Mutating a nanobody against ribonuclease P protein

The surface this nanobody covers on the ribonuclease P protein component from Xanthomonadaceae combines a helix, neighbouring strands and their loops, with hydrophobic patches set among positively charged side chains. All structures and binding outcomes here are computed predictions, and none comes from an assay.

Target sequence: MTSQCFPRSARVRTRADFDRVFGDGRRTGLPVLALHWRPDDTIAPRLGLAVSRKVDPHAVGRNRIKRQLRDEFRRIRTSLAPGDYVVVARPGAAKQSGLELRAAFHDLLRRARALPAPAPAGTMPPPSSDPSAGA

Starting nanobody: QVQLVESGGGSVQAGGSLRLSCAASGVTISAIDVGWFRQAPGKQREFVAAIVVDIDYTYYADSVKGRFTITRDNAKNTMYLQMDSLKPEDTAVYYCNAHVVTSRGKTYDYWGQGTQVTVSS

Co-folded model of the target and the binder:
Amino acid sequence: MTSQCFPRSARVRTRADFDRVFGDGRRTGLPVLALHWRPDDTIAPRLGLAVSRKVDPHAVGRNRIKRQLRDEFRRIRTSLAPGDYVVVARPGAAKQSGLELRAAFHDLLRRARALPAPAPAGTMPPPSSDPSAGA
Amino acid sequence: QVQLVESGGGSVQAGGSLRLSCAASGVTISAIDVGWFRQAPGKQREFVAAIVVDIDYTYYADSVKGRFTITRDNAKNTMYLQMDSLKPEDTAVYYCNAHVVTSRGKTYDYWGQGTQVTVSS
């Protein structure tokens, strides 16, 4: 089984890049997740994740959180503004369902203005953040 | 009301050391992101050092790595910046910062009044 659901080219990997995102990025937060986003129109969106043992002492729990966030990032990546994204899990993240984690991540991205603004009134309806749109 | 009070600034010769303190009230520094910034005359305020609280991650501007150390004492609700091997380029007003995120995602940055650091060659 491959691990390549999330390629290296889509990851924030180096200490220097993490430092740059934390130091220069925009910060938004919720009780369960924090988002740092450093806009950079020279690169496609990349994701870094930080889930400490304080959130969940068991690796399987930390990996579940990471997998949920990677999956959502991959799904919406082409709609995101360019740059580096770092998501830090906060206390309480371990108690969240996959749906709740993905919803919180999406909320953070909207609050950070990393998603495009909806179209003006009198045009097509804005894109829905809910996948049920279009019936 | 959030209040941040810096202290420990002063004048030193190049190669010397200083320790800055930031005493906080109205916030709990063990629960929020905290950091140090500085502003030299005629320049914009620049990042120096910070802590991402949720992962206990400290990070530094390249110009101070290996010379400055950010720490905190949660019992005293106080953050510190140990500055070693000081250079004239470190001369600036130093500000502590507390970054608070509410449950609704609103952000508030609180700043101290600043403390002057002067490094003579």

Residues are numbered sequentially along each chain, rather than by an antibody scheme. At the start, the binder's CDR2 loop lies against the target's helix at F22 and strands at A50 and V88, while CDR3 meets the target strand running from R27 to L30. Every mutation is in the binder. Each design is made from, and compared with, the reference, meaning the best design so far.

Q: What happens when the starting design receives I55V and D56E, both in CDR2?

A: It is predicted to bind far more weakly. The binder's I55 rests on the target's A50 and V88, and its D56 forms a salt bridge with the target's K54. The mutant cannot be placed reliably, so its contacts are unknown. Both mutations preserve chemistry but alter length, which may matter in a close fit. Neither is kept.

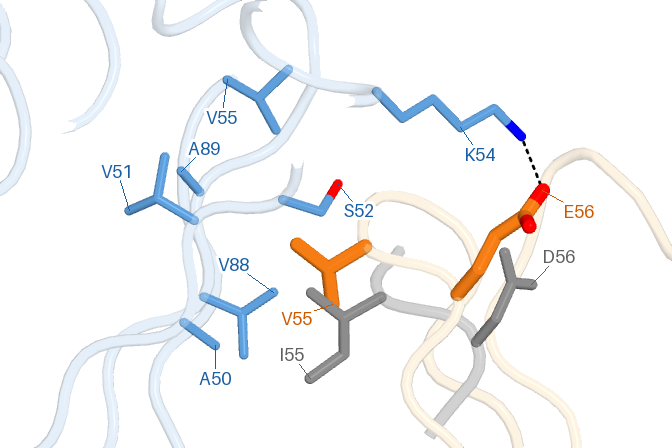
I55V and D56E near the target's A50, K54 and V88, with old side chains gray, new ones orange and target residues blue. These views use one predicted model apiece and draw its polar contacts as dashes; a bond that most other predictions lack is treated as absent in the text.

Q: How does the starting design respond to H99F and S103A in CDR3?

A: The modelled interface improves greatly, and this design becomes the reference. Histidine 99 lay against the target's R27 and hydrogen-bonded to it. Phenylalanine gives up that bond but touches both R27 and T28, while position 103 only grazes the target's P31 either way. The binder's V101 also gains contact with the target's R90, and its T107 with G29. An aromatic face may suit arginine's long, flat side chain, although the two mutations are not tested separately.

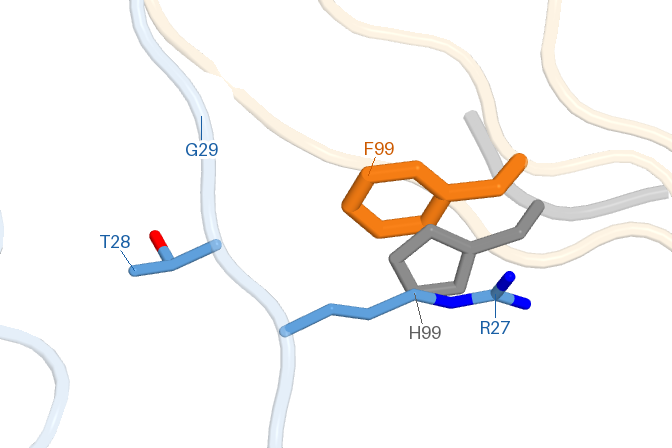
H99F beside the target's R27, T28 and G29.

Q: What do D54N and Y59K do in CDR2?

A: The design is expected to be a much weaker binder, and the reference stands. The binder's D54 leans on the target's R90, forms a salt bridge with it and makes a backbone hydrogen bond to S52. Its Y59 covers the target's F22 and G23 and bonds to the F22 backbone. No trustworthy pose emerges for the mutant. Removing a negative charge and adding a positive one plausibly suits this basic surface poorly.

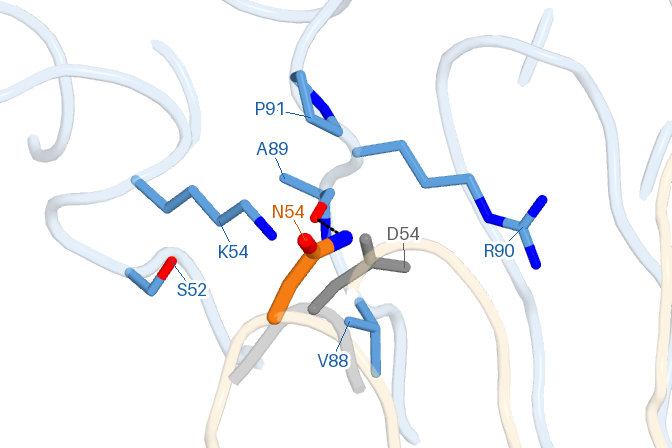
D54N near the target's S52, K54 and R90.

Q: How does V52I in CDR2 fare with T107N in CDR3?

A: The pair outperforms the reference in silico and is carried forward alongside H99F and S103A. Valine 52 touched the target's F22 and V88, whereas isoleucine touches only F22. Asparagine 107 keeps threonine's contact with the target's G29 and adds a hydrogen bond to its backbone. The binder's I55 also reaches the target's S52. The added bond may help anchor CDR3, but the gain belongs to the pair.

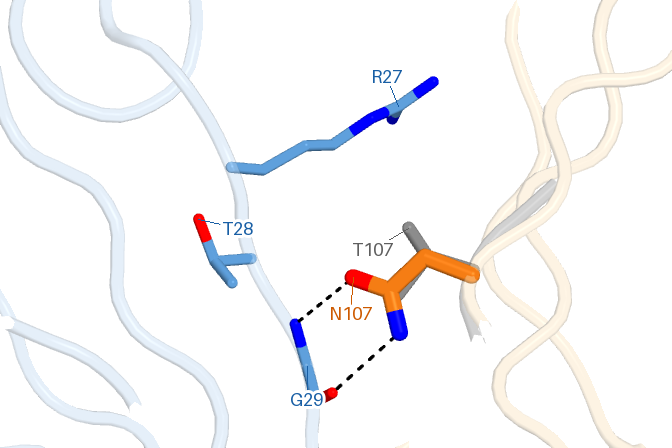
T107N beside the target's R27, T28 and G29.

Q: What follows from combining D54N with F99L?

A: The modelled interface deteriorates sharply, so both are discarded. Asparagine 54 retains the backbone bond to the target's S52 and the contact with R90, but loses the salt bridge. Leucine 99 still touches the target's R27, though without an aromatic ring. Since both designs containing D54N fare badly, the charge at 54 probably matters beyond the shape of the side chain.

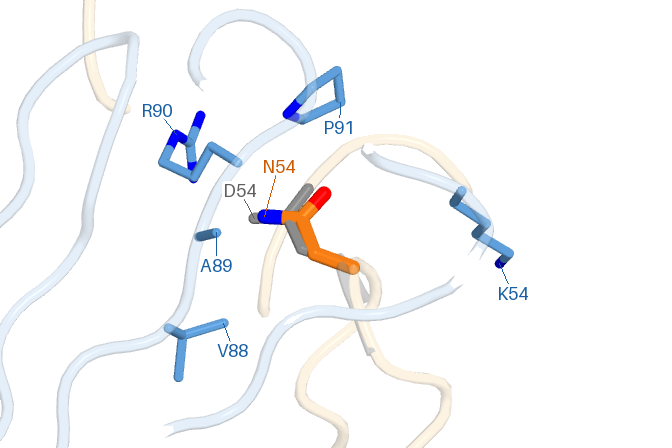
D54N near the target's K54, R90 and P91.

Q: What is the effect of I55V together with N107K?

A: Much weaker binding is predicted, and the reference is unchanged. Valine 55 meets the same target residues as isoleucine, A50, S52 and V88, with one carbon fewer to fill the space. Lysine 107 loses asparagine's contact and hydrogen bond with the target's G29 and bonds to the R27 backbone instead. Looser packing or a positive charge near that arginine could each contribute.

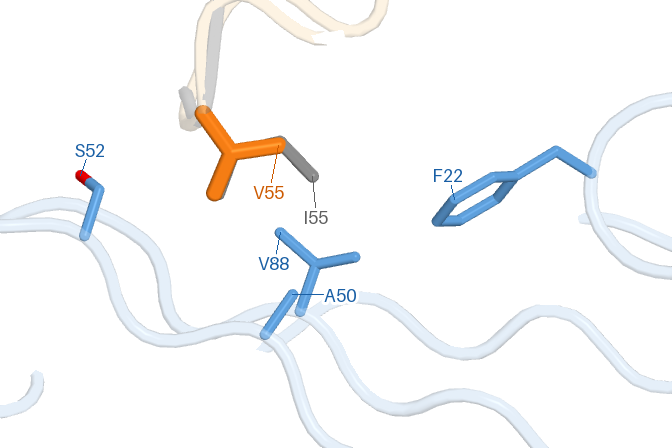
I55V among the target's F22, A50, S52 and V88.

Q: Where do I52V and F99D take the design?

A: It underperforms by a wide margin in silico and is set aside. In the reference, the binder's I52 touches the target's F22 and its F99 touches R27, but the mutant's position on the target is too uncertain to describe. Valine 52 is compatible with a well-defined complex in earlier designs, so suspicion falls more on replacing the ring at 99 with a small acid.

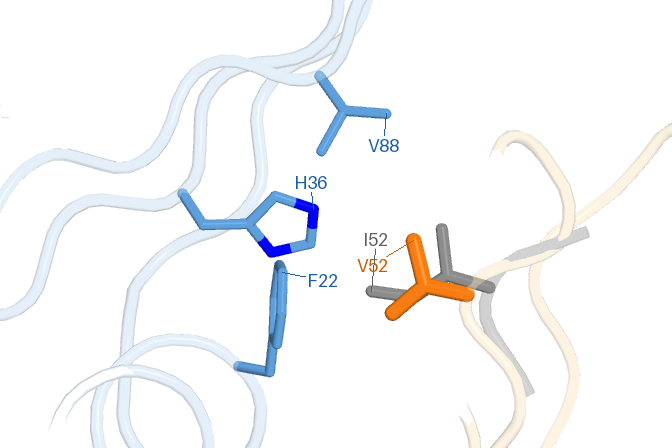
I52V near the target's F22, H36 and V88.

Q: How do I55T in CDR2 and T102A in CDR3 compare with the reference?

A: Together they are predicted to be very harmful, and neither is retained. Isoleucine 55 sits firmly against the target's A50, S52 and V88, while threonine only brushes them. Position 102 hardly reaches the target's P31 before or after. The binder's R72 also ends up near the target's K54, bringing like charges together. A smaller, polar side chain on a largely hydrophobic patch is the likelier cause.

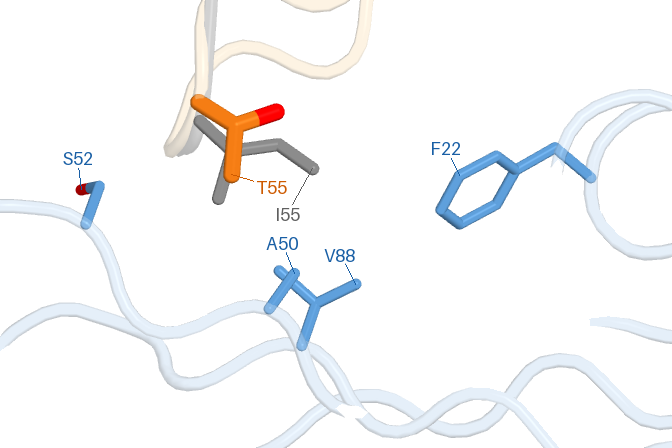
I55T among the target's F22, A50, S52 and V88.

Q: What happens with two glycines, D54G and V101G?

A: This design is predicted to bind far more weakly and is dropped. Glycine 54 keeps the backbone bond to the target's S52 but loses both packing and charge pairing with R90. Valine 101 rested on the target's G29 and L30, which glycine merely skims. The binder's V53 also loses its backbone bond to the target's K54. The binder's D33 now pairs with R90 and its I52 reaches the target's V88, but these gains apparently cannot make up for two missing side chains and potentially floppier loops.

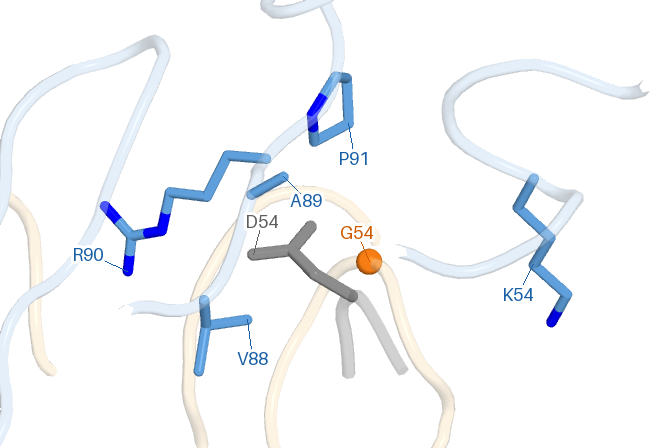
D54G near the target's K54, R90 and P91.

Q: What about F99L with T102N, both in CDR3?

A: The design is expected to be a weaker binder, so the reference stays. Leucine, like phenylalanine, touches the target's R27, and position 102 remains on the fringe of P31. These contacts do not explain the decline, though a ring may fit arginine better. The loss is smaller than when F99L accompanies D54N, which again suggests that the binder's D54 matters.

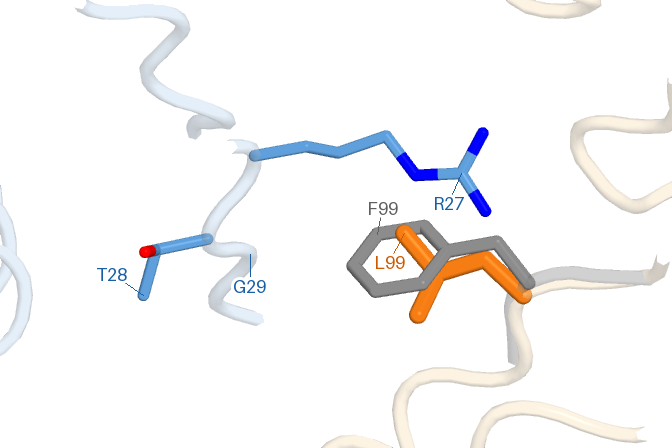
F99L beside the target's R27, T28 and G29.

Q: How does the binder take Y59I and N107L?

A: The modelled interface deteriorates, and the pair is not adopted. Isoleucine 59 touches the target's D19 and F22, losing tyrosine's contact with G23 and bond to the F22 backbone. Leucine 107 lies against the target's T28 and G29 but cannot make asparagine's side-chain hydrogen bond. The binder's I55 gains contact with the target's F22. Extra nonpolar contact seems a poor trade for two bonds to the target backbone.

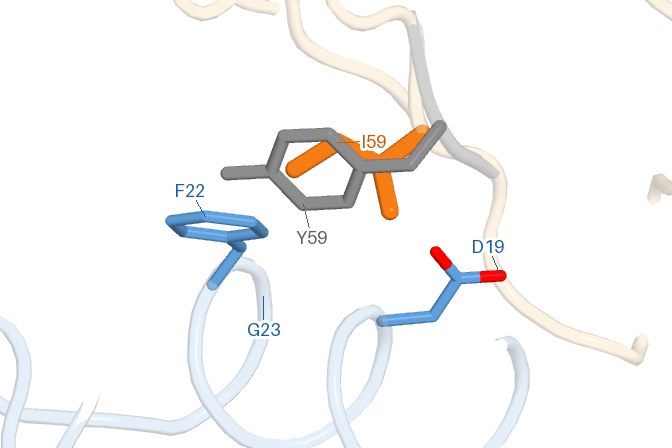
Y59I near the target's D19, F22 and G23, with the old binder laid onto the new pose.

Q: What comes of F99Y and V101S?

A: They underperform heavily in silico, leaving the reference in place. Tyrosine 99 keeps the contact with the target's R27 and adds a hydrogen bond to its backbone. Serine 101 gives up valine's packing against the target's G29 and L30, only grazing G29 and R90. As with V101G, lost hydrophobic bulk is a reasonable explanation, although the tyrosine cannot be cleared.

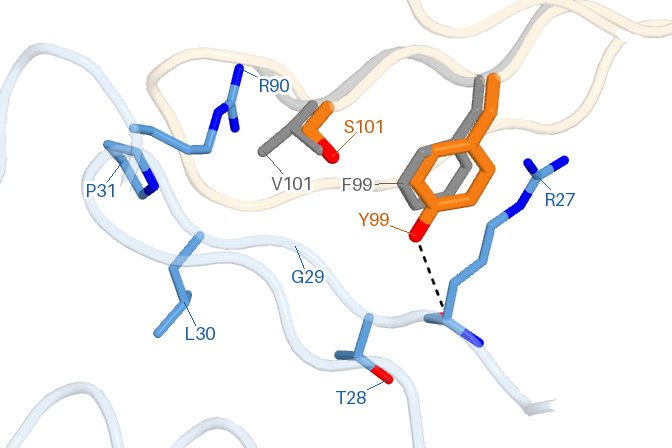
F99Y and V101S near the target's R27, G29, L30 and R90.

Q: What is predicted for Y59M in CDR2 with G105V in CDR3?

A: The design is predicted to bind more weakly and is not kept. Methionine 59, like isoleucine, touches the target's D19 and F22 but loses G23 and the bond to the F22 backbone. Valine 105 preserves glycine's backbone bond to the target's R111 and adds packing there, while the binder's I55 again reaches the target's F22. The loss of tyrosine may outweigh these gains, or the loop may need glycine's flexibility.

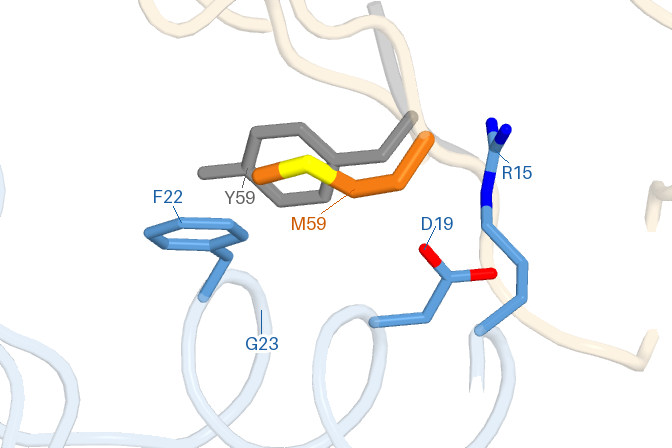
Y59M near the target's D19, F22 and G23.

Q: How does Y59F fare alongside F99D?

A: The pair is predicted to be strongly harmful, and the reference holds. Phenylalanine 59 still covers the target's F22 and G23 and adds D19, but lacks the hydroxyl that bonds to the F22 backbone. Aspartate 99 touches the target's R27 and forms a salt bridge with it. Both F99D designs fare badly, suggesting that an exposed charge pair is no substitute for the ring.

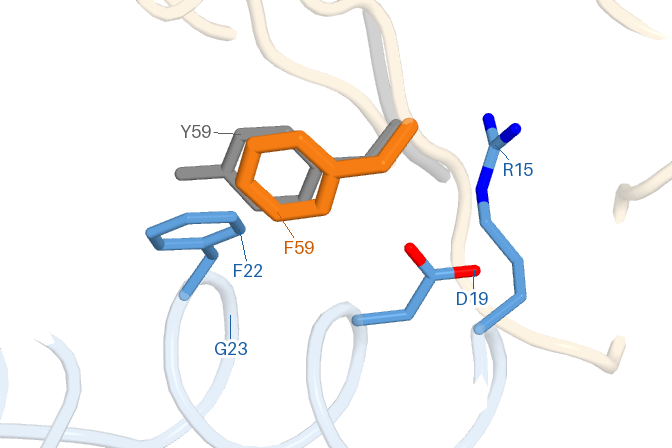
Y59F near the target's D19, F22 and G23.

Q: What results from F99N and N107E?

A: The design is expected to be a far weaker binder, and both mutations are rejected. Asparagine 99 still touches the target's R27. Glutamate 107 keeps the bond to the target's G29 backbone, shifts its packing from G29 to T28 and forms a salt bridge with R27, while the binder's N97 loses its hydrogen bond to that arginine. The missing ring may again be costly, and the new acid may compete with the binder's D109, which already pairs with R27.

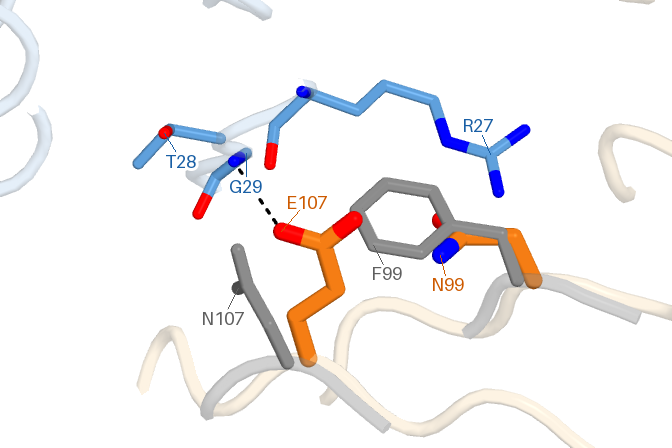
N107E and F99N beside the target's R27, T28 and G29.

The best design overall carries V52I, H99F, S103A and T107N. It is predicted to bind far more tightly than the starting nanobody, with a confidently modelled interface.

Final nanobody: QVQLVESGGGSVQAGGSLRLSCAASGVTISAIDVGWFRQAPGKQREFVAAIIVDIDYTYYADSVKGRFTITRDNAKNTMYLQMDSLKPEDTAVYYCNAFVVTARGKNYDYWGQGTQVTVSS

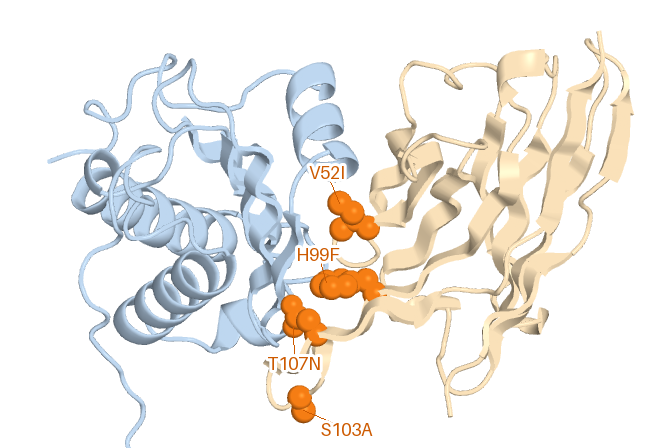
The whole final complex, with the target pale blue, the binder pale orange and side chains that differ from the start shown as orange spheres.

So what does this target want? In CDR2, the predictions favor isoleucine at 52 against the target's F22, aspartate at 54 against R90, isoleucine at 55 over A50, S52 and V88, and tyrosine at 59 bonding to the F22 backbone. In CDR3, they favor phenylalanine at 99 against the target's R27, valine at 101 over G29 and L30, and asparagine at 107 bonding to the G29 backbone. Around these, the binder's D56, K65 and D109 pair with the target's K54, D19 and R27, and its Y57 bonds to R15 and D19, although none of these is tested alone.

The predictions argue against shrinking 55 or 101, neutralizing 54, replacing F99 or Y59, and placing lysine at 59 or 107. A new salt bridge to the target's R27 does not rescue a design that lacks the ring at 99. Because mutations come in pairs, these preferences are inferences, best supported where several designs agree.